Supplementary Note: Side-chain replacements in a nanobody modelled against a DUF1311 domain-containing protein

The target was a DUF1311 domain-containing protein from Alphaproteobacteria; the sequence shown may be a single domain of it. The binder was a nanobody of 122 residues, altered in successive rounds, each starting from the best design so far, here called the reference. All structures were modelled and every judgement of binding came from a computed interface prediction, so nothing below was measured. Residues are numbered sequentially along each chain.

Target sequence: MLLPRVLAAGAPVWNCADPQVQQEIHRADKALNAQWKLASEEMKRRDERDGKPMDGRSGHMATPLAAQRAWLKLRDAHCQLDGYLFRAGSMEPLIVATCRTSLTEARTKQLQDLIEQQ

Starting nanobody sequence: QVQLQESGGGSVQAGGSLTLSCAASGYTSSRSISGWFRQAPGKENEGVAAIYNGGGAETYADSVKGRFTISRDNAKDTVYLRMNSLKPEDTAIYYCASRQFSSGKGSAKTYWGQGTQVTVSS

A model of the two together, with the target as the first chain:
């Protein structure tokens, strides 16, 4: 299993071929992956510092990875739904693509906030 | 809350030109998509053109590509649709739309104008 890195999807974003839109998606995915690495490293440090939890849980890493994988699935599904609501024209591919960028940037901030406070 | 006001509609002969404007009030500069939809009598709503405010990406319906141009003036919070080589089948009520994404929340809301009539006669 690839320890603690969650790669942003390599699959093309929903049919919006515009290079500027694709560049923004790629930039957001890259920032998310970098922030995920920081969050994963911090959770590993907390596991090493704190040892095994007294309640028998897997420690700090198992839940954040599961959450990140679930979040990726939700992002893609939600953005397909968002674009579908405008399906009768030119707006759909742009909505799907910008939705993915927006949600990815929001998640990066969530991961940043997660590790800033103990 | 965002309010949108369309203007520039009217009647024109086939082959003529019109420019529609959509002035927005009540919102600040943010990542958003602005667009134009149209509805002819008895027909479904059709997306005509859209522009992404963050990077300026533009998309168009195939039926208007090469004839219509969408643009945005961020200083005035106004989106334009320049319509050239108009055809009778372009006759419709044209609606401006703006989709605003909430910073840090990942949610979005779409606002609509009241519409402006465009009539193209043969």
């Amino acid at each position: 299993m690839l320890l603690p890195r969650v790669l942003a999807a390599g699959a093309p974003v929903w049919n919006c071929a515009d290079p500027q839109v694709q560049q923004e998606i790629h930039r957001a995915d890259k920032a998310l992956n970098a922030q995920w690495k920081l969050a994963s490293e911090e959770m590993k440090r907390r596991d090493e510092r704190d040892g095994k939890p007294m309640d028998g849980r897997s420690g700090h890493m198992a839940t954040p990875l599961a959450a990140q994988r679930a979040w990726l699935k939700l992002r893609d599904a939600h953005c397909q739904l968002d674009g579908y609501l405008f399906r009768a024209g030119s707006m759909e591919p742009l909505i799907v693509a910008t939705c993915r960028t927006s949600l990815t940037e929001a998640r990066t901030k969530q991961l940043q906030d997660l590790i800033e406070q103990q | 809350q965002v309010q949108l006001q369309e203007s520039g509609g009217g009647s024109v002969q086939a082959g003529g030109s019109l420019t529609l404007s959509c002035a927005a009030s009540g919102y600040t500069s943010s990542r958003s998509i602005s667009g134009w939809f149209r509805q002819a009598p008895g027909k479904e709503n059709e997306g005509v053109a859209a522009i992404y405010n963050g990077g300026g990406a533009e998309t168009y319906a195939d039926s208007v590509k090469g004839r219509f141009t969408i643009s945005r003036d961020n200083a005035k919070d106004t989106v334009y649709l320049r319509m050239n080589s108009l055809k009778p089948e372009d006759t419709a009520i044209y609606y401006c739309a703006s989709r605003q994404f909430s910073s840090g929340k990942g949610s979005a809301k779409t606002y609509w104008g009241q519409g402006t009539q465009v009539t193209v006669s043969s």

The modelled site was mostly helical, with a loop around Ala88, Gly89 and Ser90. Its centre was largely apolar, formed by the target's Phe86, Met91, Leu94, Ile95 and Thr98, and acidic residues (Glu24, Asp82 and Glu105) lay around it. In the starting design, the binder's Arg31 formed a salt bridge with Glu105 and its Arg99 another with Asp82. Ile33, Phe37 and Ala50 met the apolar centre, Tyr52 hydrogen-bonded to Glu24, and Thr59 hydrogen-bonded to the backbone of Ser90. The backbone of Gly47 paired with that of Ala88.

Round 1 tested Thr110Trp, in CDR3. The effect of this replacement on binding was predicted to be neutral, and the starting design remained the reference. Thr110 had rested against the target's Phe86; Trp110 kept that contact and added Ile95. Elsewhere, the binder's Ile33 lost Met91 and Arg99 lost its packing against Phe86. The larger aromatic surface was probably offset by these losses.

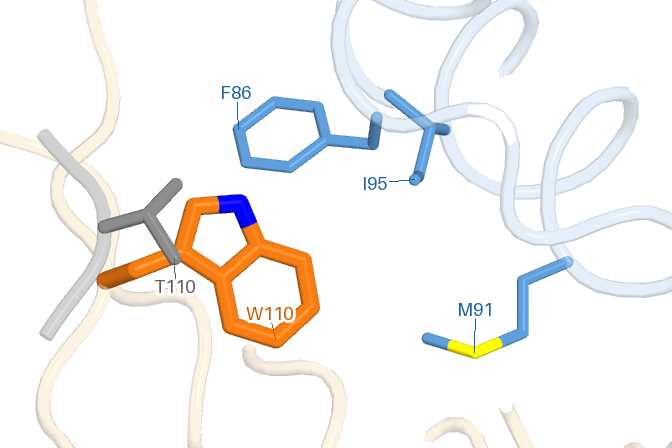
Close-up of Thr110Trp, with the old side chain in gray, the new one in orange, and the target's Phe86, Met91 and Ile95 in blue. Here and below, any dashes link polar atoms that lie close in one sampled model; only those that persist from model to model count as bonds in the text.

Round 2 tested Phe101Tyr, also in CDR3. The replacement was scored, and the predicted verdict was a gain; the Tyr101 design became the reference. Both side chains lay against the target's Thr98, and no other contact was seen to change. The added hydroxyl may have suited the partly polar surroundings, but the contacts themselves did not account for the gain.

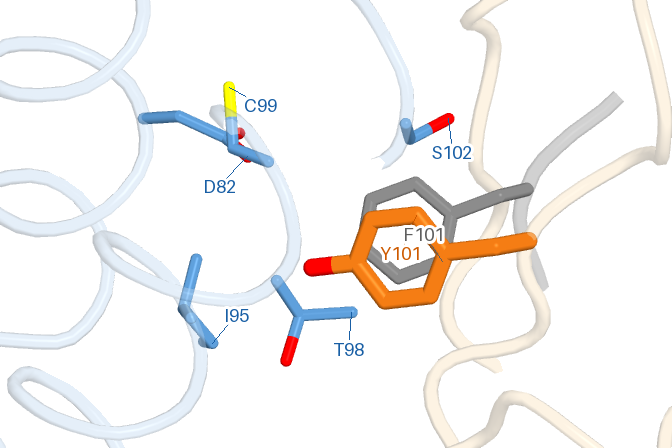
Close-up of Phe101Tyr with the target's Asp82, Ile95, Thr98, Cys99 and Ser102.

Round 3 combined Lys105Phe + Gly106Gln, neighbours in CDR3. Carrying both, the binder formed an interaction with the target that was predicted to be weaker than that of the reference, which was retained. Lys105 had only grazed the target's Ala106, whereas Phe105 spread over Trp71, Leu74, Arg75, His78 and Leu103. Gln106 held no lasting contact. Meanwhile Ile33 lost Met91 and the backbone pairing of Gly47 with Ala88 disappeared. The new apolar contacts probably came at the expense of the established ones.

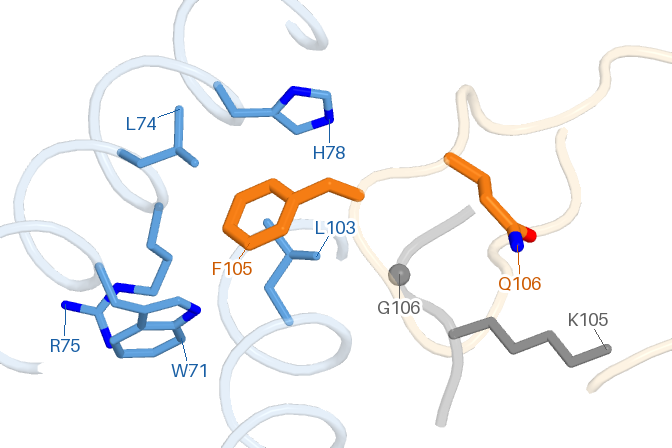
Close-up of Lys105Phe + Gly106Gln, the old binder laid onto the new pose, with the target's Trp71, Leu74, Arg75, His78 and Leu103.

Round 4 returned to position 110 with Thr110Ser. Judged against the reference, this replacement was predicted to confer no change in binding to the target, and the Tyr101 design stayed in place. The smaller Ser110 made only slight contact with Phe86, while the binder's Tyr101 gained hydrogen bonds to Asp82 and to the backbone of Ile95. With both a larger and a smaller residue scoring evenly, the position appeared tolerant.

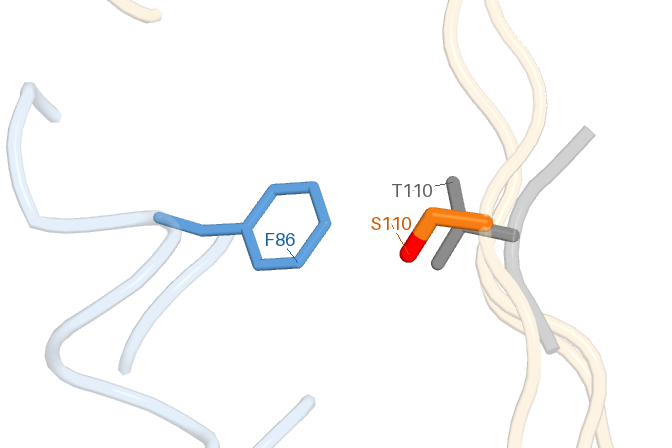
Close-up of Thr110Ser with the target's Phe86.

Round 5 combined Ala50Leu, in CDR2, + Tyr101Ile, in CDR3. Once both were introduced, the binder was predicted to become a much weaker binder, and the reference was unchanged. Ala50 had lain against Met91 and Tyr101 against Thr98. The variant was not placed reliably by the model, so its new contacts could not be read. Ile101 lacked the aromatic ring, and Leu50 was bulkier than alanine; the round did not separate the two.

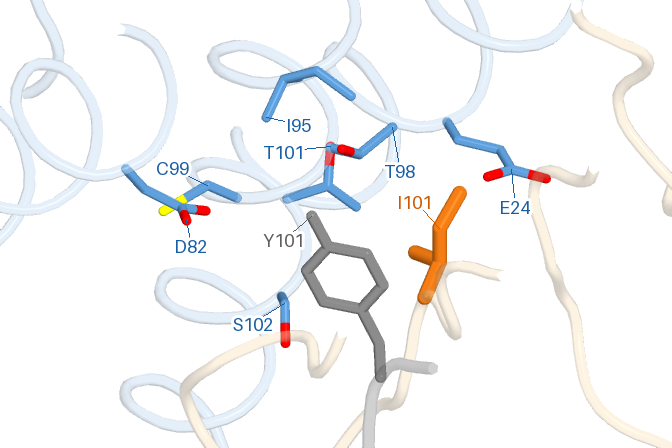
Close-up of Tyr101Ile with the target's Glu24, Asp82, Ile95, Thr98, Cys99, Thr101 and Ser102.

Round 6 combined Ile51Phe, in CDR2, + Gly106Leu, in CDR3. Probably, by the computed ranking, the pair left the binder binding the target less tightly, and the reference stood. Ile51 had touched Leu94 only lightly, and Phe51 held nothing steadily. Leu106 reached Leu74, His78 and Leu103, and its backbone hydrogen-bonded to His78. As in round 3, Ile33 lost Met91 and the Gly47 pairing with Ala88 was gone, which may explain the decline.

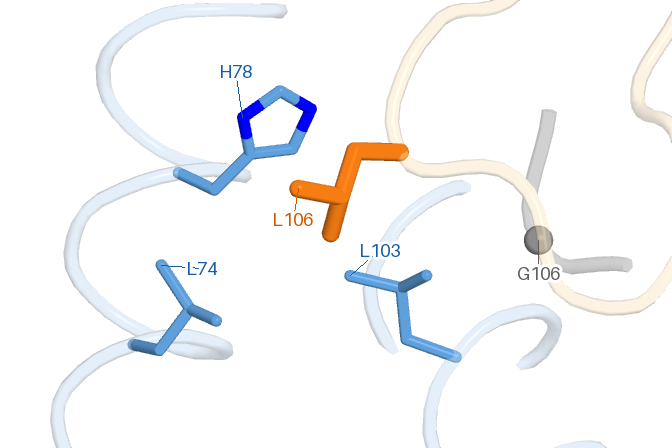
Close-up of Gly106Leu, the old binder laid onto the new pose, with the target's Leu74, His78 and Leu103.

Round 7 combined Ser102Tyr + Gly106Val + Ser107Asp, all in CDR3. The effect of this set on binding was predicted to be detrimental, and it was not carried forward. Val106 gained packing against the target's Leu103, but Tyr102 and Asp107 kept no steady contact, where the serines they replaced had at least brushed the target's Ser102. Tyr101 gained a hydrogen bond to Asp82. These contacts did not clearly explain the loss, nor could it be assigned to one residue.

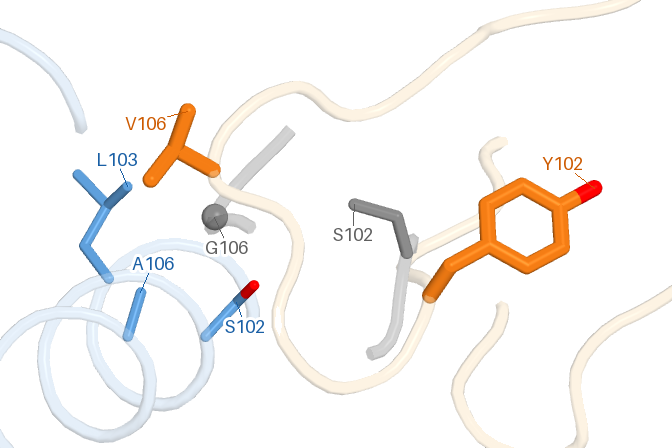
Close-up of Gly106Val and Ser102Tyr with the target's Ser102, Leu103 and Ala106.

Round 8 combined Gly35Tyr, in CDR1, + Tyr52Glu + Gly56Ser, both in CDR2. The set was scored, and the predicted verdict was a large loss; the reference was kept. In it, Tyr52 had packed against Val21, Glu24 and Leu94 and hydrogen-bonded to Glu24. No dependable placement emerged for the variant. Glu52 would probably have met Glu24 with like charge, although the bulk of Tyr35 could have contributed as well.

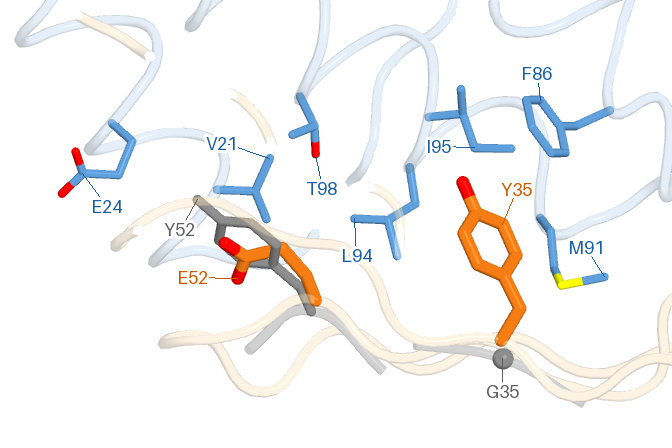
Close-up of Tyr52Glu and Gly35Tyr with the target's Val21, Glu24, Phe86, Met91, Leu94, Ile95 and Thr98.

Round 9 combined Ile51Leu + Tyr52Asn, in CDR2, + Ser102Thr, in CDR3. Carrying these, the binder formed an interaction predicted to be weaker than that of the reference, which remained Tyr101. Asn52 kept the hydrogen bond to Glu24 and the contact with Leu94 but lost packing against Val21 and Glu24, as might be expected of a smaller, non-aromatic side chain. Leu51 and Thr102 added nothing firm. The Ile33 contact with Met91 and the Gly47 pairing with Ala88 were also lost.

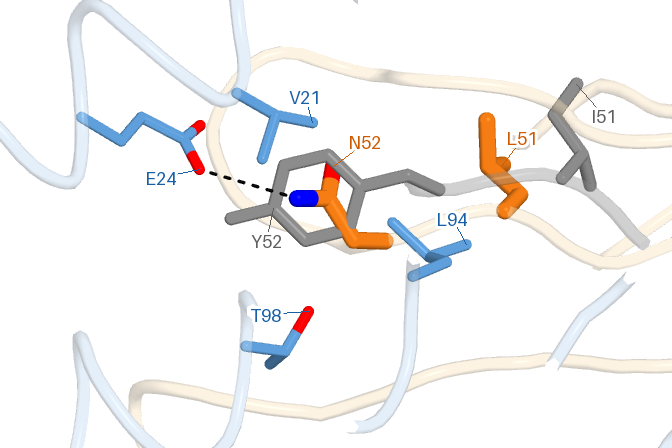
Close-up of Tyr52Asn and Ile51Leu with the target's Val21, Glu24, Leu94 and Thr98.

Round 10 combined Tyr101Phe + Gly104Asp, both in CDR3. Judged against the reference, the pair was predicted to confer improved binding to the target, and the design carrying both became the new reference. Phe101 now contacted Ile95, Thr98, Cys99 and Ser102 of the target, where Tyr101 had packed against Thr98 alone. Asp104 formed a salt bridge with Lys109, a match of opposite charges that probably helped. The two contributions were not separated.

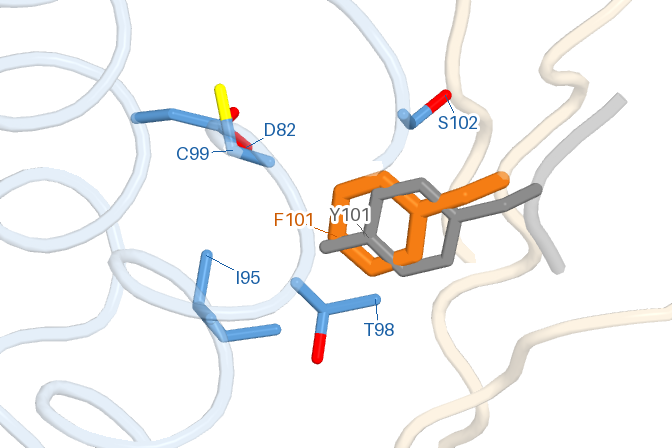
Close-up of Tyr101Phe with the target's Asp82, Ile95, Thr98, Cys99 and Ser102.

Round 11 tested Ala50Leu alone. Once it was introduced, the binder was predicted to become a far weaker binder, and the round 10 design was retained. Leu50 kept Met91 and added Ile95, but Ile33 and Phe37 both lost Met91, and Arg31 lost Thr101. The larger side chain probably crowded its neighbours away from Met91.

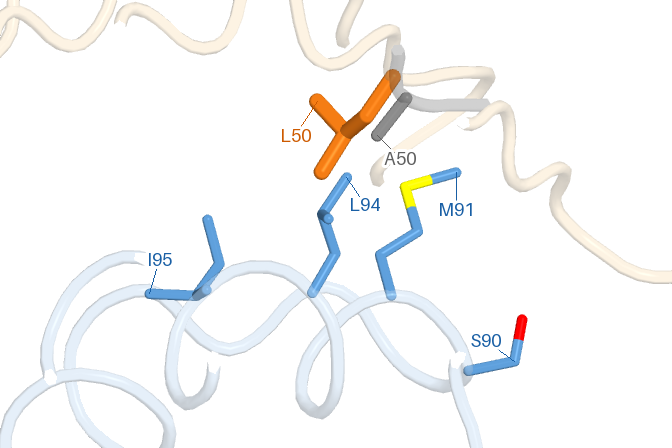
Close-up of Ala50Leu with the target's Ser90, Met91, Leu94 and Ile95.

Round 12 combined Tyr52His + Ala57Tyr, both in CDR2. Probably, according to the prediction, the pair left the binder binding the target less tightly, and the reference did not change. His52 preserved the hydrogen bond to Glu24 and the contact with Val21 but no longer packed against Glu24. Tyr57 covered Cys16, Asp18 and Leu94, while the backbone hydrogen bond from position 57 to Asp18 was lost. The smaller ring at position 52 may have mattered, but the pair was not resolved.

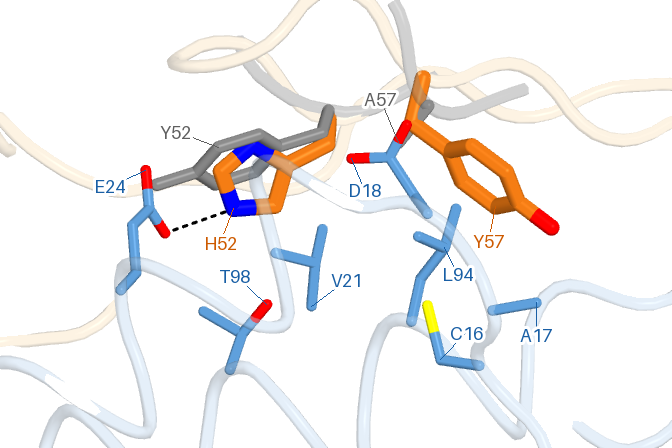
Close-up of Tyr52His and Ala57Tyr with the target's Cys16, Ala17, Asp18, Val21, Glu24, Leu94 and Thr98.

Round 13 tested Ala97Arg, at the start of CDR3. The effect of this replacement on binding was predicted to be detrimental, and the reference held. Ala97 had made slight contact with Met91; Arg97 lay against Phe86 instead. Ile33 lost Met91, and Thr59 lost both its packing against Ser90 and its hydrogen bond to that residue's backbone. A long, charged side chain was probably a poor fit beside this apolar surface.

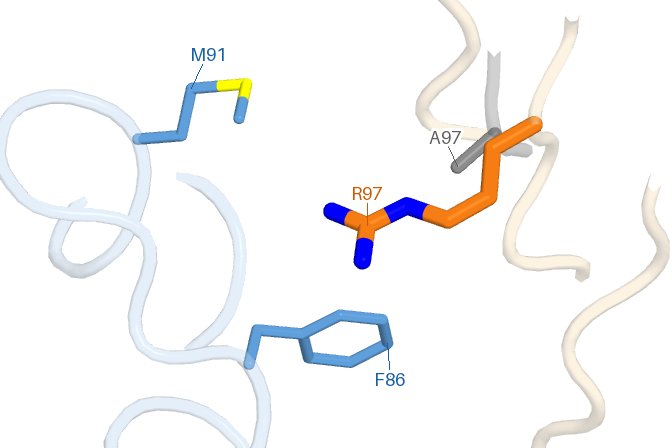
Close-up of Ala97Arg with the target's Phe86 and Met91.

Round 14 combined Gly54Tyr, in CDR2, + Thr110Ile, in CDR3. The pair was scored, and the predicted verdict was a large loss, leaving the reference as it was. Gly54 had skimmed Gln20, and Thr110 had rested on Phe86. The variant's position was too uncertain for its contacts to be interpreted. Since position 110 had tolerated tryptophan and serine, the bulk of Tyr54 was the likelier cause, though this was not isolated.

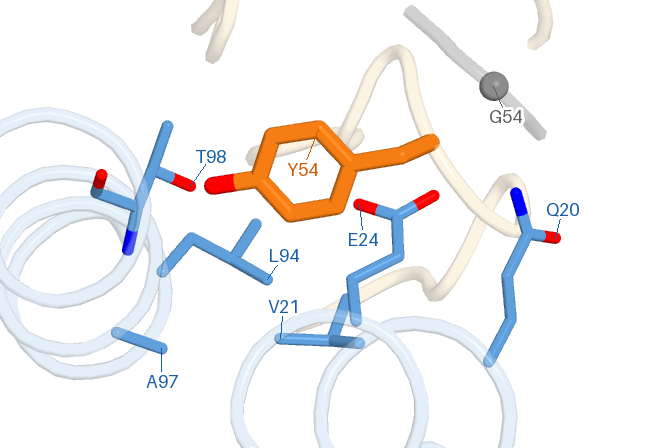
Close-up of Gly54Tyr, the variant laid onto the earlier design's pose, with the target's Gln20, Val21, Glu24, Leu94, Ala97 and Thr98.

Round 15 combined Arg31Tyr + Ser34Gly, in CDR1, + Ser103Phe, in CDR3. Carrying these, the binder formed an interaction predicted to be much weaker than that of the reference, which was kept. Arg31 had formed salt bridges with both Glu24 and Glu105, and Ser103 had hydrogen-bonded to Glu105. Neither tyrosine nor phenylalanine could replace the positive charge, a probable reason for the loss, but the model gave no trustworthy pose to confirm it.

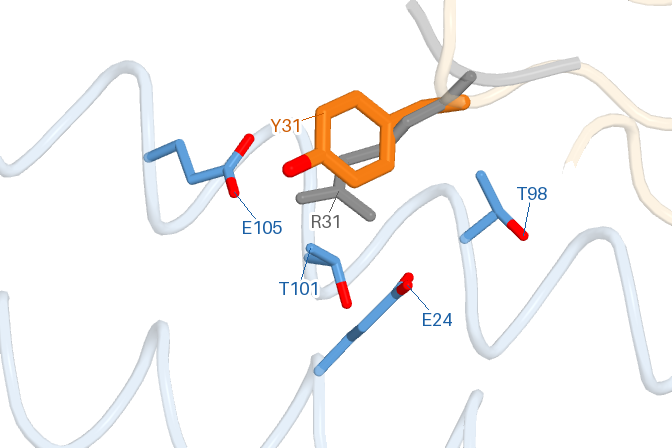
Close-up of Arg31Tyr, the variant laid onto the earlier design's pose, with the target's Glu24, Thr98, Thr101 and Glu105.

Round 16 combined Arg31Tyr + Ser103Thr. Judged against the reference, the pair was predicted to confer greatly diminished binding to the target, and the round 10 design stayed. Thr103 retained a hydroxyl, so the missing charge at position 31, opposite Glu24 and Glu105, was the more probable cause. The placement was again unreliable, and Arg31Tyr was never tested alone.

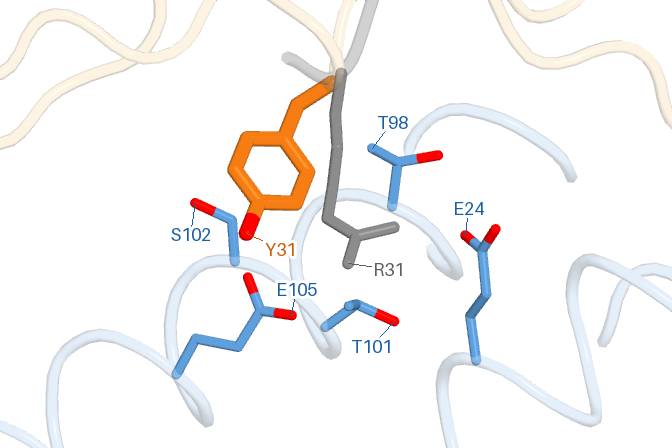
Close-up of Arg31Tyr, the variant laid onto the earlier design's pose, with the target's Glu24, Thr98, Thr101, Ser102 and Glu105.

Round 17 combined Gly35Ile, in CDR1, + Arg99Val, in CDR3. Once both were introduced, the binder was predicted to become a far weaker binder, and the reference was unaltered. Arg99 had formed a salt bridge with Asp82 and packed against Phe86 and Ile95; Gly35 had lightly touched Met91. Valine has no charge to offer Asp82, which probably contributed, but Ile35 also added bulk, and no settled pose was available to weigh the two.

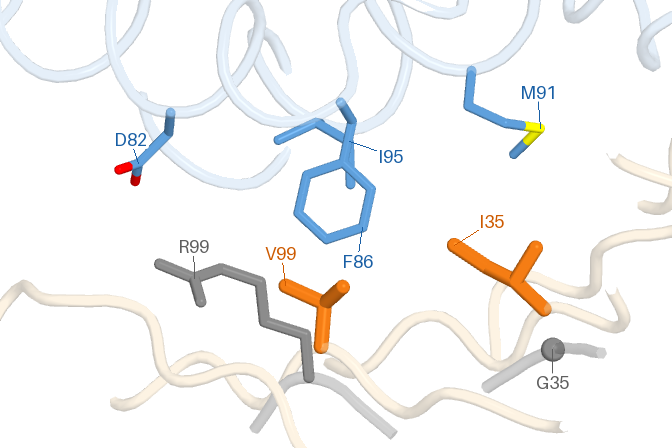
Close-up of Arg99Val and Gly35Ile with the target's Asp82, Phe86, Met91 and Ile95.

Round 18 combined Gly55Val, in CDR2, + Ser102Asn + Lys105Thr, both in CDR3. Probably, as computed, the set left the binder binding the target more tightly, and the design carrying all three became the reference. Gly55 had barely met Gln20, whereas Val55 packed against Gln20, Val21 and Glu24. Asn102 kept the backbone hydrogen bond to the target's Ser102, and Thr105 made slight contact with Ala106. The binder's Ser103 also gained a hydrogen bond to Ser102 and a backbone pairing with Ala106. The added side chain at position 55 was a plausible source of the gain, but not a proven one.

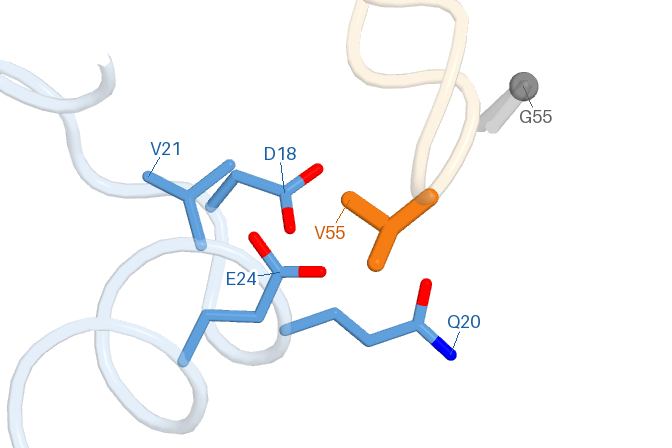
Close-up of Gly55Val, the old binder laid onto the new pose, with the target's Asp18, Gln20, Val21 and Glu24.

Round 19 combined Ile33Val, in CDR1, + Val55Thr, in CDR2. The effect of the pair on binding was predicted to be favorable, and this design became the reference. Val33 kept every contact of Ile33, with Met91, Leu94, Ile95 and Thr98. Thr55 still packed against Gln20 and Val21 but no longer against Glu24. The contacts therefore did not explain the improvement, and the two replacements were not tested apart.

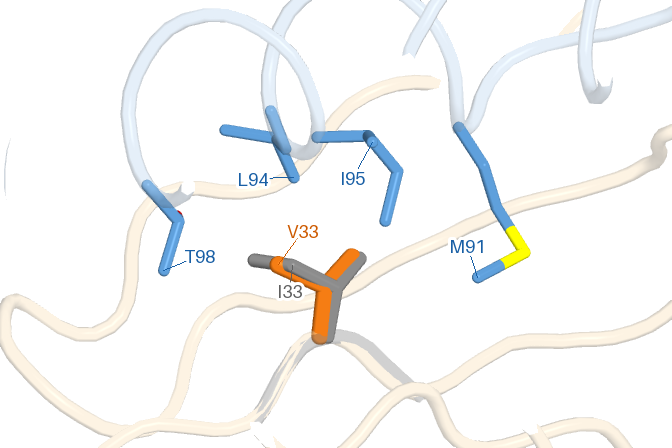
Close-up of Ile33Val with the target's Met91, Leu94, Ile95 and Thr98.

No further rounds followed, so the round 19 design was the overall best, predicted to bind far better than the starting one. It differed from the start by Ile33Val + Gly55Thr + Ser102Asn + Gly104Asp + Lys105Thr; position 101 had returned to phenylalanine.

Final nanobody sequence: QVQLQESGGGSVQAGGSLTLSCAASGYTSSRSVSGWFRQAPGKENEGVAAIYNGTGAETYADSVKGRFTISRDNAKDTVYLRMNSLKPEDTAIYYCASRQFNSDTGSAKTYWGQGTQVTVSS

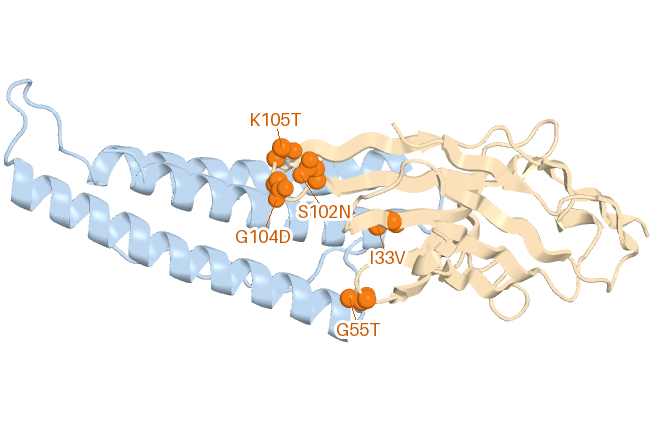
The whole final complex, with the target in pale blue, the binder in pale orange, and the side chains that differ from the start as orange spheres.

Taken together, the predictions favored a binder that matched the target's charged rim and fitted closely over its apolar centre. Arginine was favored at binder position 31, facing Glu24 and Glu105, and at position 99, facing Asp82; every set that removed either one fell sharply, though always alongside other changes. Aspartate at position 104 offered the opposite charge to Lys109 and arrived with a gain shared with Phe101.

Over Met91, Leu94, Ile95 and Thr98, the predictions favored a compact apolar residue at position 33, with valine in the best design, and an aromatic one at position 101, where both tyrosine and phenylalanine appeared in improved designs. Position 50 called for a small residue: leucine there was strongly unfavorable even alone. Alanine was likewise preferred to arginine at position 97. Tyrosine at position 52 combined packing with a hydrogen bond to Glu24, and the sets bringing glutamate, asparagine or histidine there all scored worse. A modest side chain at position 55, beside Gln20 and Val21, accompanied two gains, while position 110 accepted tryptophan or serine without change.

The predictions advised against bulk at positions 35 and 54, although neither was tested alone, and against enlarging position 106, where glutamine, leucine and valine all came in sets that lost ground. New contacts at the edge of the site were no guarantee of improvement, particularly when the contact between position 33 and Met91, or the backbone pairing of Gly47 with Ala88, was lost as they formed.